Engineer: The binder covers a largely hydrophobic surface of carbon monoxide dehydrogenase subunit G from Bacillales, where two strands and their connecting loop lie beside a helical stretch.

The target sequence is: MPNGEHFIDILVPIQDVWDFVSRLDKWAPLVPGYISHEILNDRQSTWTFVGDLGIMKKEISMKVDITNWKEPTEVVFDLTGLNENFIGGGFFKAEALSANLTRMTGCLDITAKGLKGPVANGLLKSYIPQTAKELTEAVAEKIAANKKVKA

The starting design, an 81-residue minibinder, is: MRRHHHRHLSPETQREEDEILRLFARILREYKRRHGGSAMAMILAFIVLVDEGEKLLEKYPLLDAEDMAYLAFEAKKELLQ

Modelled complex:
């Protein structure tokens, strides 16, 4: 359910996009609050983030499952809260517009579960479009910066 | 129409709601300032607020968990205004 999609065109070959987005350890640290992760296998990992609101502070742990892996065009993942009652998912897709121009699309969604889900989801969903845009733009910036280093 | 407001509220209950609303709004505003208004950061903040806000029920006996979630929603609306 791609409620938060955003694309950006990057002046790099599709393989440069793929090499970055196919590795969660390269882009998940761009998410605010990142602390650590553990790779369980080639499709599964766990990730920990901290939300520090001052008088309220909590570490949030989640499991990432890669559910589709189609080099060089698509990686799809599911998110499952380990100590929070939520589910989510997203993807990165790449389309070669030309040999050195690639359209990258990022998508992220999160849904709260449990008795408070309906109310909490209204608040979460209001931020999803901008979150997808922010993540996609941050990834594109890193990819472009890597290209300059290669020269 | 919010479901939370279908009943008559005593002055005491209204005071508890107002206090929580002000607290949540302050917390979210301060967090937004620290993180430059990032939507990714705000999603993280909201998850924490909803989950940790339930701990306040011990201090606010006239409110329940549904009230807390509703007040978090109202605080987010005020932040956007």
């Amino acid at each position: 359910m791609p409620n938060g999609e955003h694309f950006i065109d990057i002046l790099v070959p599709i393989q440069d996009v793929w090499d970055f987005v196919s590795r969660l350890d390269k882009w998940a640290p761009l998410v605010p609050g990142y602390i650590s992760h553990e790779i369980l296998n080639d499709r599964q990992s766990t990730w920990t983030f901290v939300g520090d609101l001052g008088i309220m502070k909590k570490e949030i742990s989640m499991k990432v499952d890669i559910t589709n892996w189609k080099e060089p065009t698509e990686v799809v993942f599911d998110l499952t809260g380990l100590n929070e009652n939520f589910i989510g998912g997203g993807f990165f897709k790449a389309e070669a517009l030309s040999a050195n121009l690639t359209r990258m699309t990022g998508c992220l969604d999160i849904t709260a579960k449990g008795l408070k889900g309906p109310v909490a989801n209204g608040l979460l969903k209001s931020y999803i479009p901008q979150t997808a845009k922010e993540l996609t733009e941050a990834v594109a910036e890193k990819i472009a910066a890597n290209k300059k280093v290669k020269a | 129409m919010r479901r939370h407001h279908h009943r008559h509220l005593s002055p005491e209950t209204q005071r508890e709601e107002d206090e929580i609303l002000r607290l949540f709004a302050r917390i979210l505003r301060e967090y937004k300032r620290r993180h430059g208004g990032s939507a990714m950061a705000m999603i993280l903040a909201f998850i924490v607020l909803v989950d940790e806000g339930e701990k306040l029920l011990e201090k606010y006996p006239l409110l329940d968990a549904e009230d807390m979630a509703y007040l978090a929603f109202e605080a987010k609306k005020e932040l956007l205004q």

How do they meet?

Analyst: The binder's helix 2 spans the site, helix 1 covers the target loop around Leu53, and helix 3 meets target Val119 and Leu123. All structures and binding changes here are computed predictions, not measurements.

Engineer: What does Ile27 to Tyr do in the binder's helix 1?

Analyst: Predicted binding is about the same. The ring keeps target Ile55 and trades Leu53 for Met56, one hydrophobic neighbour for another. Ile27 stays.

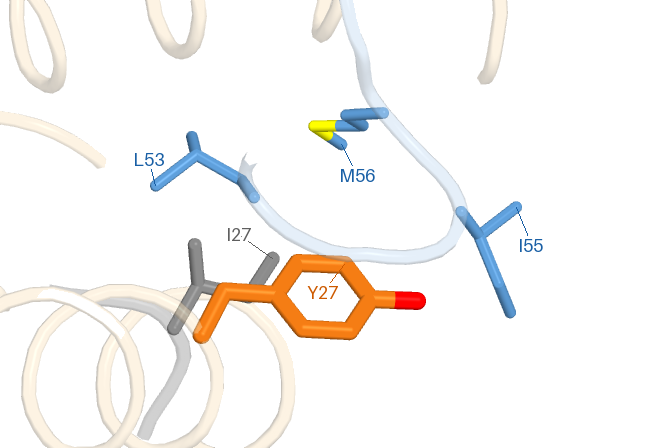
Ile27 to Tyr, with the old side chain gray, the new one orange, and target Leu53, Ile55 and Met56 blue. These views use one predicted model apiece and draw its polar contacts as dashes; the description keeps to bonds found in a majority of the models.

Engineer: And Glu52 to Tyr, in helix 2?

Analyst: Predicted affinity is higher. Glutamate touches target Met56 and forms a salt bridge with Lys58, while tyrosine gives up the bridge and lies against Ile55 and Met56. An aromatic ring probably suits this greasy loop better. This candidate becomes the best design so far.

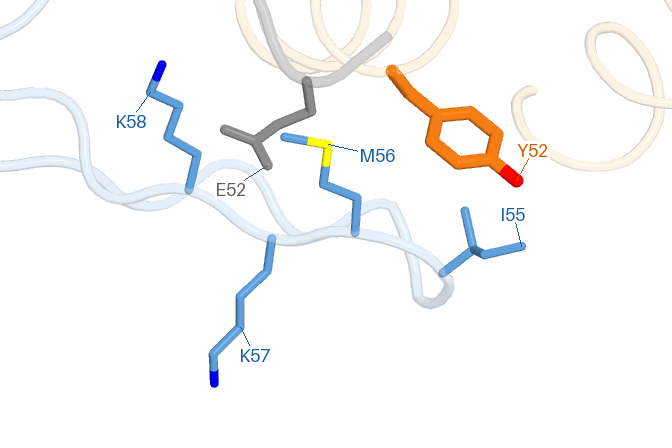
Glu52 to Tyr, with target Ile55, Met56 and Lys58.

Engineer: What about adding His35 to Asn, Met40 to Arg and Lys76 to Ser together?

Analyst: Predicted binding is essentially unchanged. Arg40 gains a salt bridge with target Glu134, but Asn35 loses the hydrogen bond to target Asp52's backbone, and Ser76 hardly reaches target Tyr127. Gains and losses may cancel, and none of these substitutions is kept.

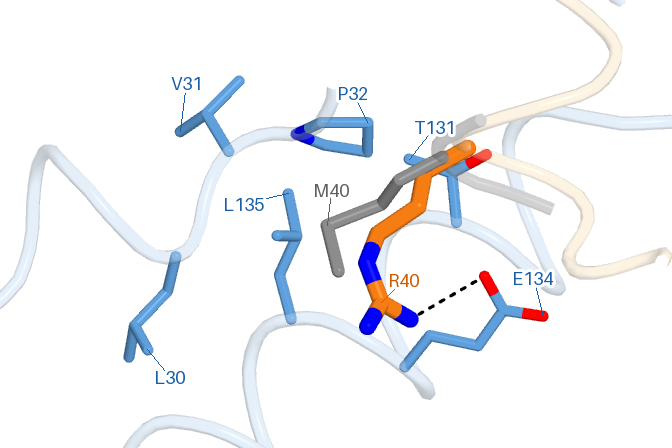
Met40 to Arg, with target Pro32, Glu134 and Leu135.

Engineer: How does Leu44 to Asn fare in helix 2?

Analyst: Predicted affinity is lower. Leucine rests on the target's strands at Val50, Gly51 and Ile60, whereas asparagine hydrogen-bonds to the backbone of target Pro32. That bond apparently cannot repay the lost hydrophobic packing, so Leu44 stays.

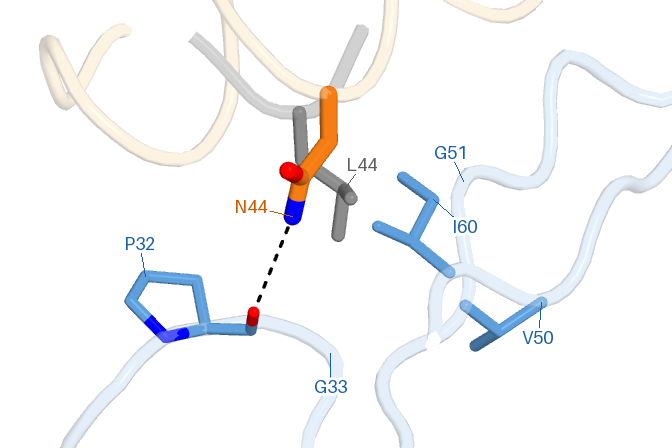
Leu44 to Asn, with target Pro32, Val50, Gly51 and Ile60.

Engineer: Ala69 to Lys, in helix 3?

Analyst: There is no real change in predicted binding. Alanine's contact with target Val119 gives way to a hydrogen bond with Leu115's backbone, seemingly an even exchange. Ala69 remains.

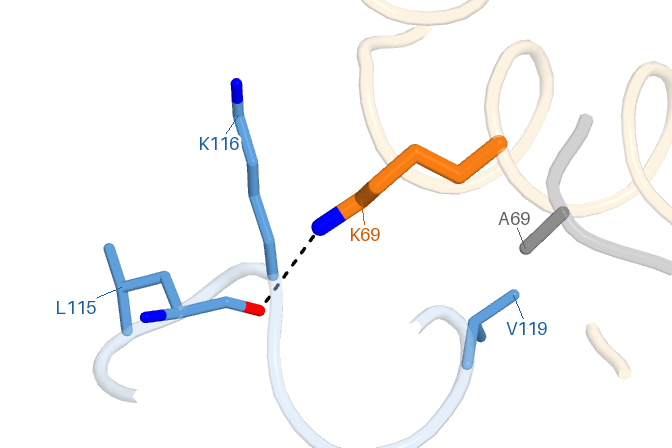
Ala69 to Lys, with target Leu115, Lys116 and Val119.

Engineer: Suppose a candidate combines Ile27 to Leu, Tyr31 to Ile and Val50 to Gly.

Analyst: Predicted binding is greatly reduced, and all three are dropped. Beforehand, Ile27 and Tyr31 cover target Asp52, Leu53 and Ile55, while Val50 grazes target Lys116. The candidate cannot be placed reliably, so its contacts are unknown. Glycine might destabilize helix 2, but no single substitution can be blamed.

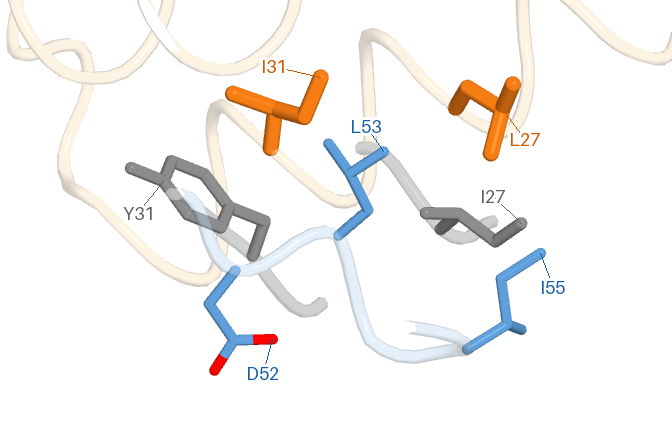
Tyr31 to Ile and Ile27 to Leu, with target Asp52, Leu53 and Ile55.

Engineer: What about Tyr31 to Gly alone?

Analyst: Predicted affinity holds about level. The ring's contacts with target Asp52 and Leu53 vanish, but the binder shifts, and its Arg34 forms a salt bridge with Asp52, which may compensate. Tyr31 is retained.

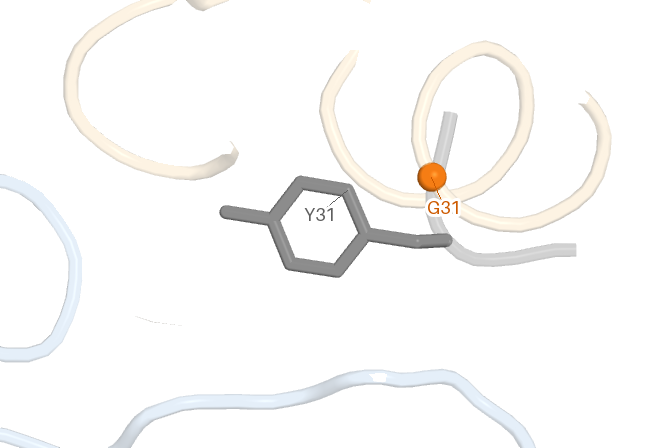
Tyr31 to Gly, with the old binder laid onto the new pose.

Engineer: And His35 to Gln, also in helix 1?

Analyst: It leaves predicted binding much as it is. Glutamine loses the hydrogen bond to target Asp52's backbone, suggesting that this bond contributes little. His35 stays.

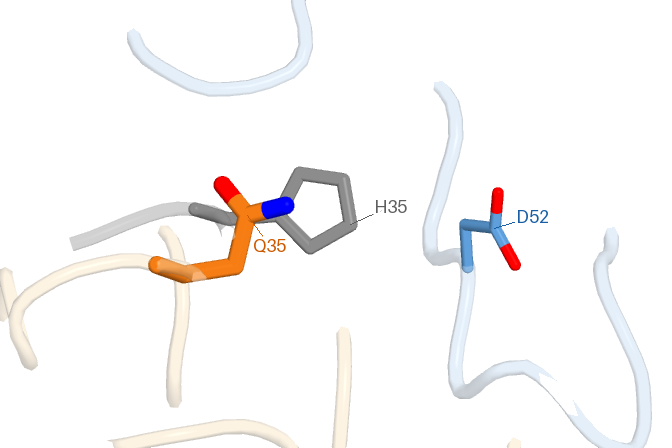
His35 to Gln, with target Asp52.

Engineer: What happens with Ile27 to Val?

Analyst: Predicted affinity is effectively the same. Valine still reaches target Leu53 and Ile55, so the smaller branched side chain seems sufficient, though it is not adopted.

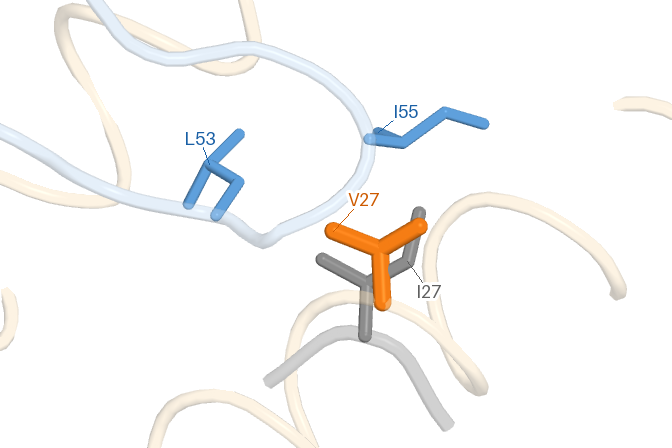
Ile27 to Val, with target Leu53 and Ile55.

Engineer: Leu80 to Arg, in the binder's tail?

Analyst: Predicted binding is improved. Neither side chain touches the target consistently here, so the contacts do not explain it. Arg80 joins Tyr52 in the best design so far.

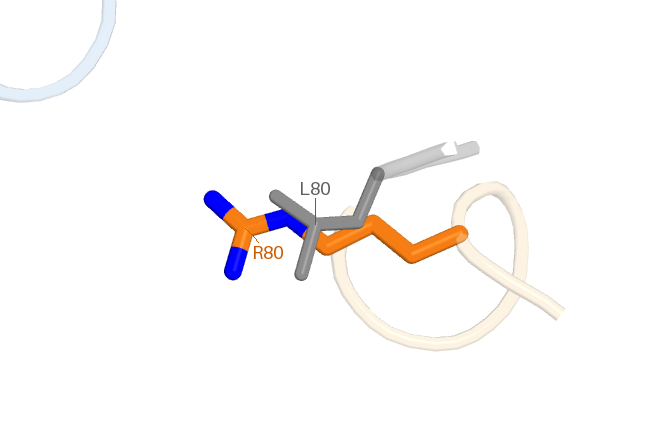
Leu80 to Arg, with no target residue close enough to draw.

Engineer: How about Met40 to Phe, early in helix 2?

Analyst: Predicted binding is about unchanged. The ring gains target Val31 and Phe49 but gives up Glu134 and Leu135, and the backbone hydrogen bond moves from target Glu134 to Thr131. This looks like a balanced trade, and Met40 stays.

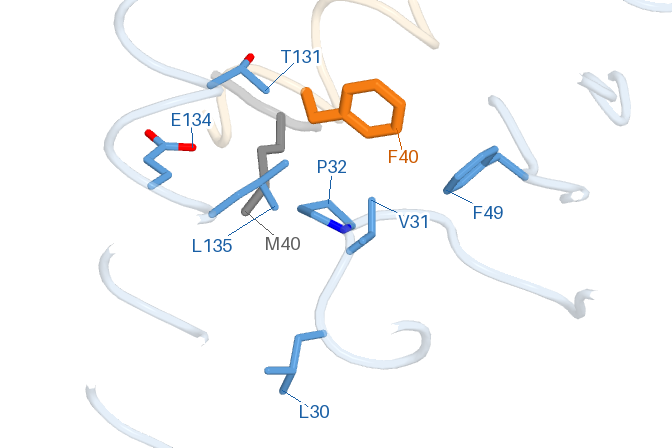
Met40 to Phe, with target Val31, Pro32, Phe49, Thr131 and Glu134.

Engineer: And Glu66 to Ile, in helix 3?

Analyst: Predicted affinity is far lower, so this candidate is set aside. Glutamate has no stable target contact to lose, and the candidate's binding position is uncertain, leaving the drop unexplained.

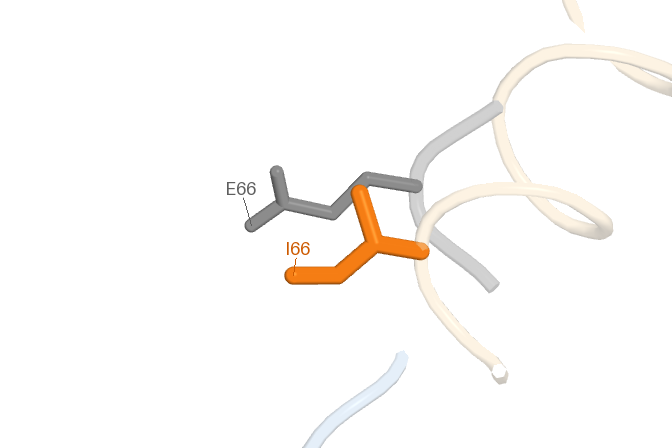
Glu66 to Ile, with no target residue within drawing range.

Engineer: What does Phe73 to Glu do on that helix?

Analyst: It reduces predicted binding. Both side chains touch target Leu123, but a carboxylate is probably a poor partner for leucine. Binder Phe46 also loses target Leu124, and binder His35 loses its hydrogen bond. Phe73 stays.

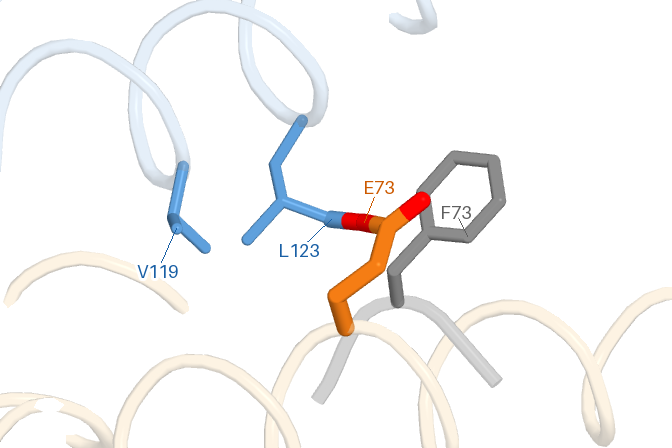
Phe73 to Glu, with target Val119 and Leu123.

Engineer: What about Met40 to Phe, Glu66 to Ile and Lys76 to Met together?

Analyst: Predicted affinity is far higher, and all three enter the best design so far. Phe40 again reaches target Val31 and Phe49, and Ile66 now lies against target Leu115 and Lys116. Met76 keeps lysine's contacts with target Leu123 and Tyr127, shedding the charge and a hydrogen bond to Ser126. Alone, Phe40 is neutral and Ile66 very harmful, while Met76 has no separate comparison. The gain belongs to the combination, perhaps through broader hydrophobic coverage.

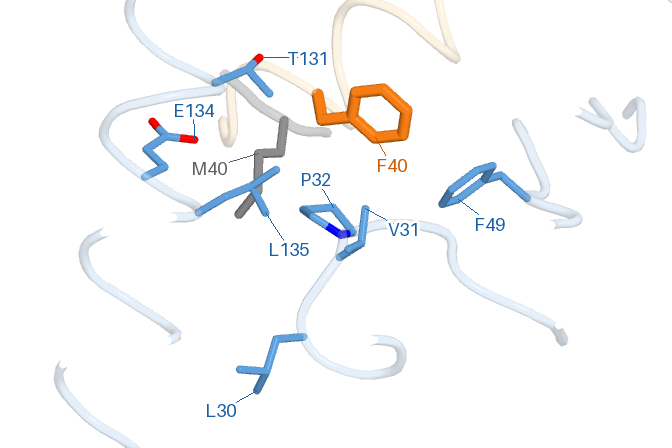
Met40 to Phe, with target Val31, Pro32, Phe49 and Thr131.

Engineer: From there, Ala39 to His in helix 2?

Analyst: Predicted binding hardly moves. Histidine adds a hydrogen bond to target Glu134 but loses contact with Thr131, apparently for no net benefit. Ala39 remains.

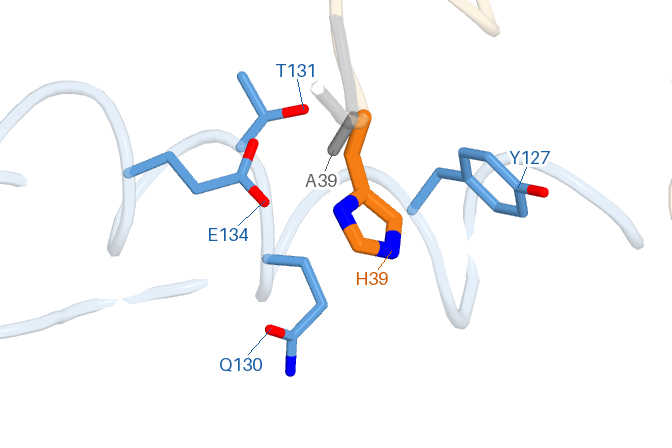
Ala39 to His, with target Tyr127, Gln130, Thr131 and Glu134.

Engineer: And a candidate with Phe40 to Met, Ile66 to Glu and Phe73 to Glu?

Analyst: Predicted binding is reduced, and none is kept. Position 40 loses target Thr131, position 66 lets go of target Leu115 and Lys116, and position 73 keeps target Val119 but loses Gly122 and Leu123. Glu73 plausibly contributes, given its effect alone, but the shares cannot be separated.

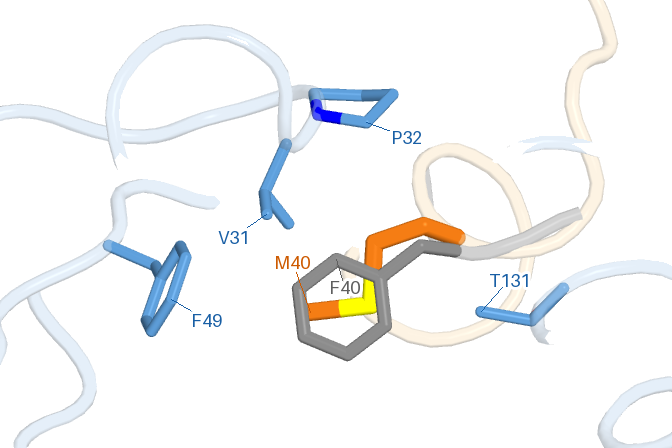
Phe40 to Met, with target Val31, Pro32, Phe49 and Thr131.

Engineer: How does Arg80 to Tyr compare?

Analyst: Predicted affinity is similar. Arginine by now touches target Tyr127, and tyrosine adds contact with target Ser126, including a hydrogen bond to its backbone. These peripheral additions seem to matter little, so Arg80 stays.

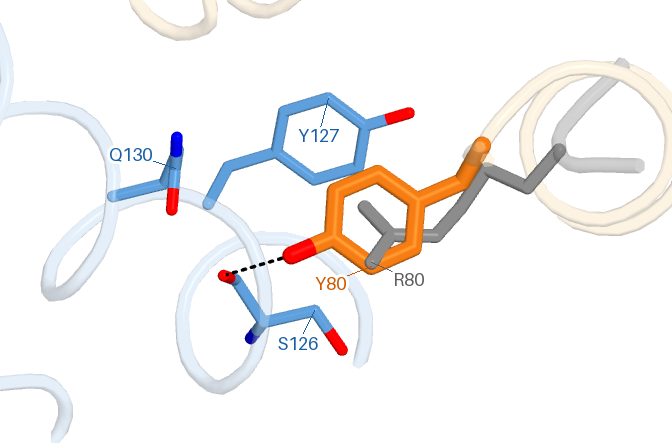
Arg80 to Tyr, with target Ser126, Tyr127 and Gln130.

Engineer: What about Leu44 to Phe?

Analyst: Predicted affinity is lower. The ring keeps leucine's current partners, target Phe49 and Ile60, and adds Val31. However, binder Phe40 loses target Phe49 and its backbone hydrogen bond to Thr131, suggesting that the two binder rings crowd each other. Leu44 stays.

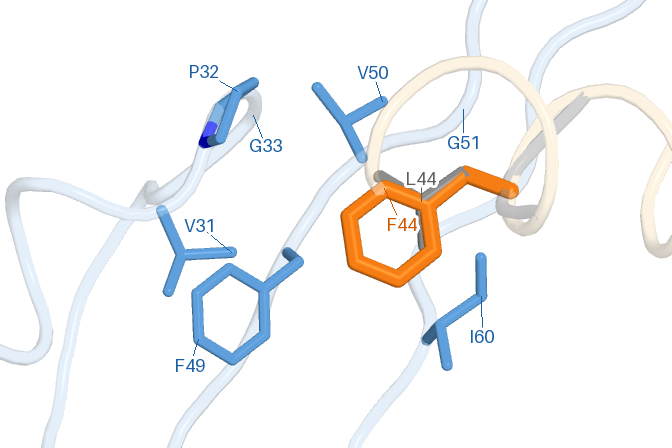
Leu44 to Phe, with target Val31, Phe49 and Ile60.

Engineer: Which design is best overall?

Analyst: The one carrying Met40 to Phe, Glu52 to Tyr, Glu66 to Ile, Lys76 to Met and Leu80 to Arg. Its predicted affinity is far higher than the starting design's, and its interface is modelled with confidence.

Its sequence is: MRRHHHRHLSPETQREEDEILRLFARILREYKRRHGGSAFAMILAFIVLVDYGEKLLEKYPLLDAIDMAYLAFEAMKELRQ

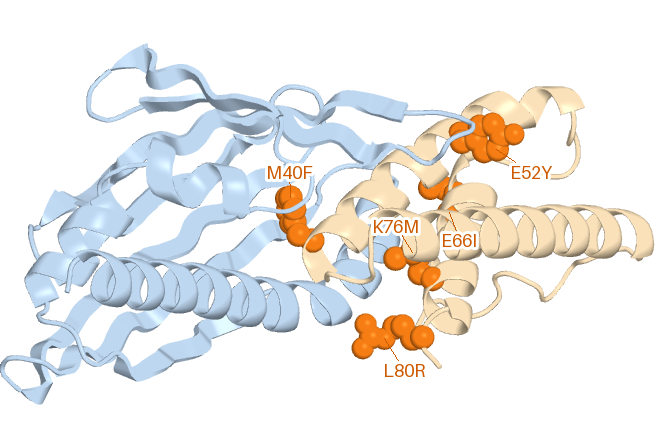
The whole final complex, with the target pale blue, the binder pale orange and the side chains that differ from the start as orange spheres.

Engineer: So what does this target want from a binder?

Analyst: The predictions favor broad, well-fitted hydrophobic contact. On helix 2, that means leucine at 44 against the target's strands and tyrosine at 52 against target Ile55 and Met56. On helix 3, it means phenylalanine at 73 over target Leu123. Binder Phe40, Ile66 and Met76 are favored as a set, and arginine or tyrosine serves at 80. Positions 27, 31, 35, 39 and 69 tolerate the single substitutions discussed, with new hydrogen bonds bringing no clear gain.

The predictions argue against asparagine or a bulky ring at 44, a negative charge at 73, Ile66 without its partners, and Leu27, Ile31 and Gly50 together.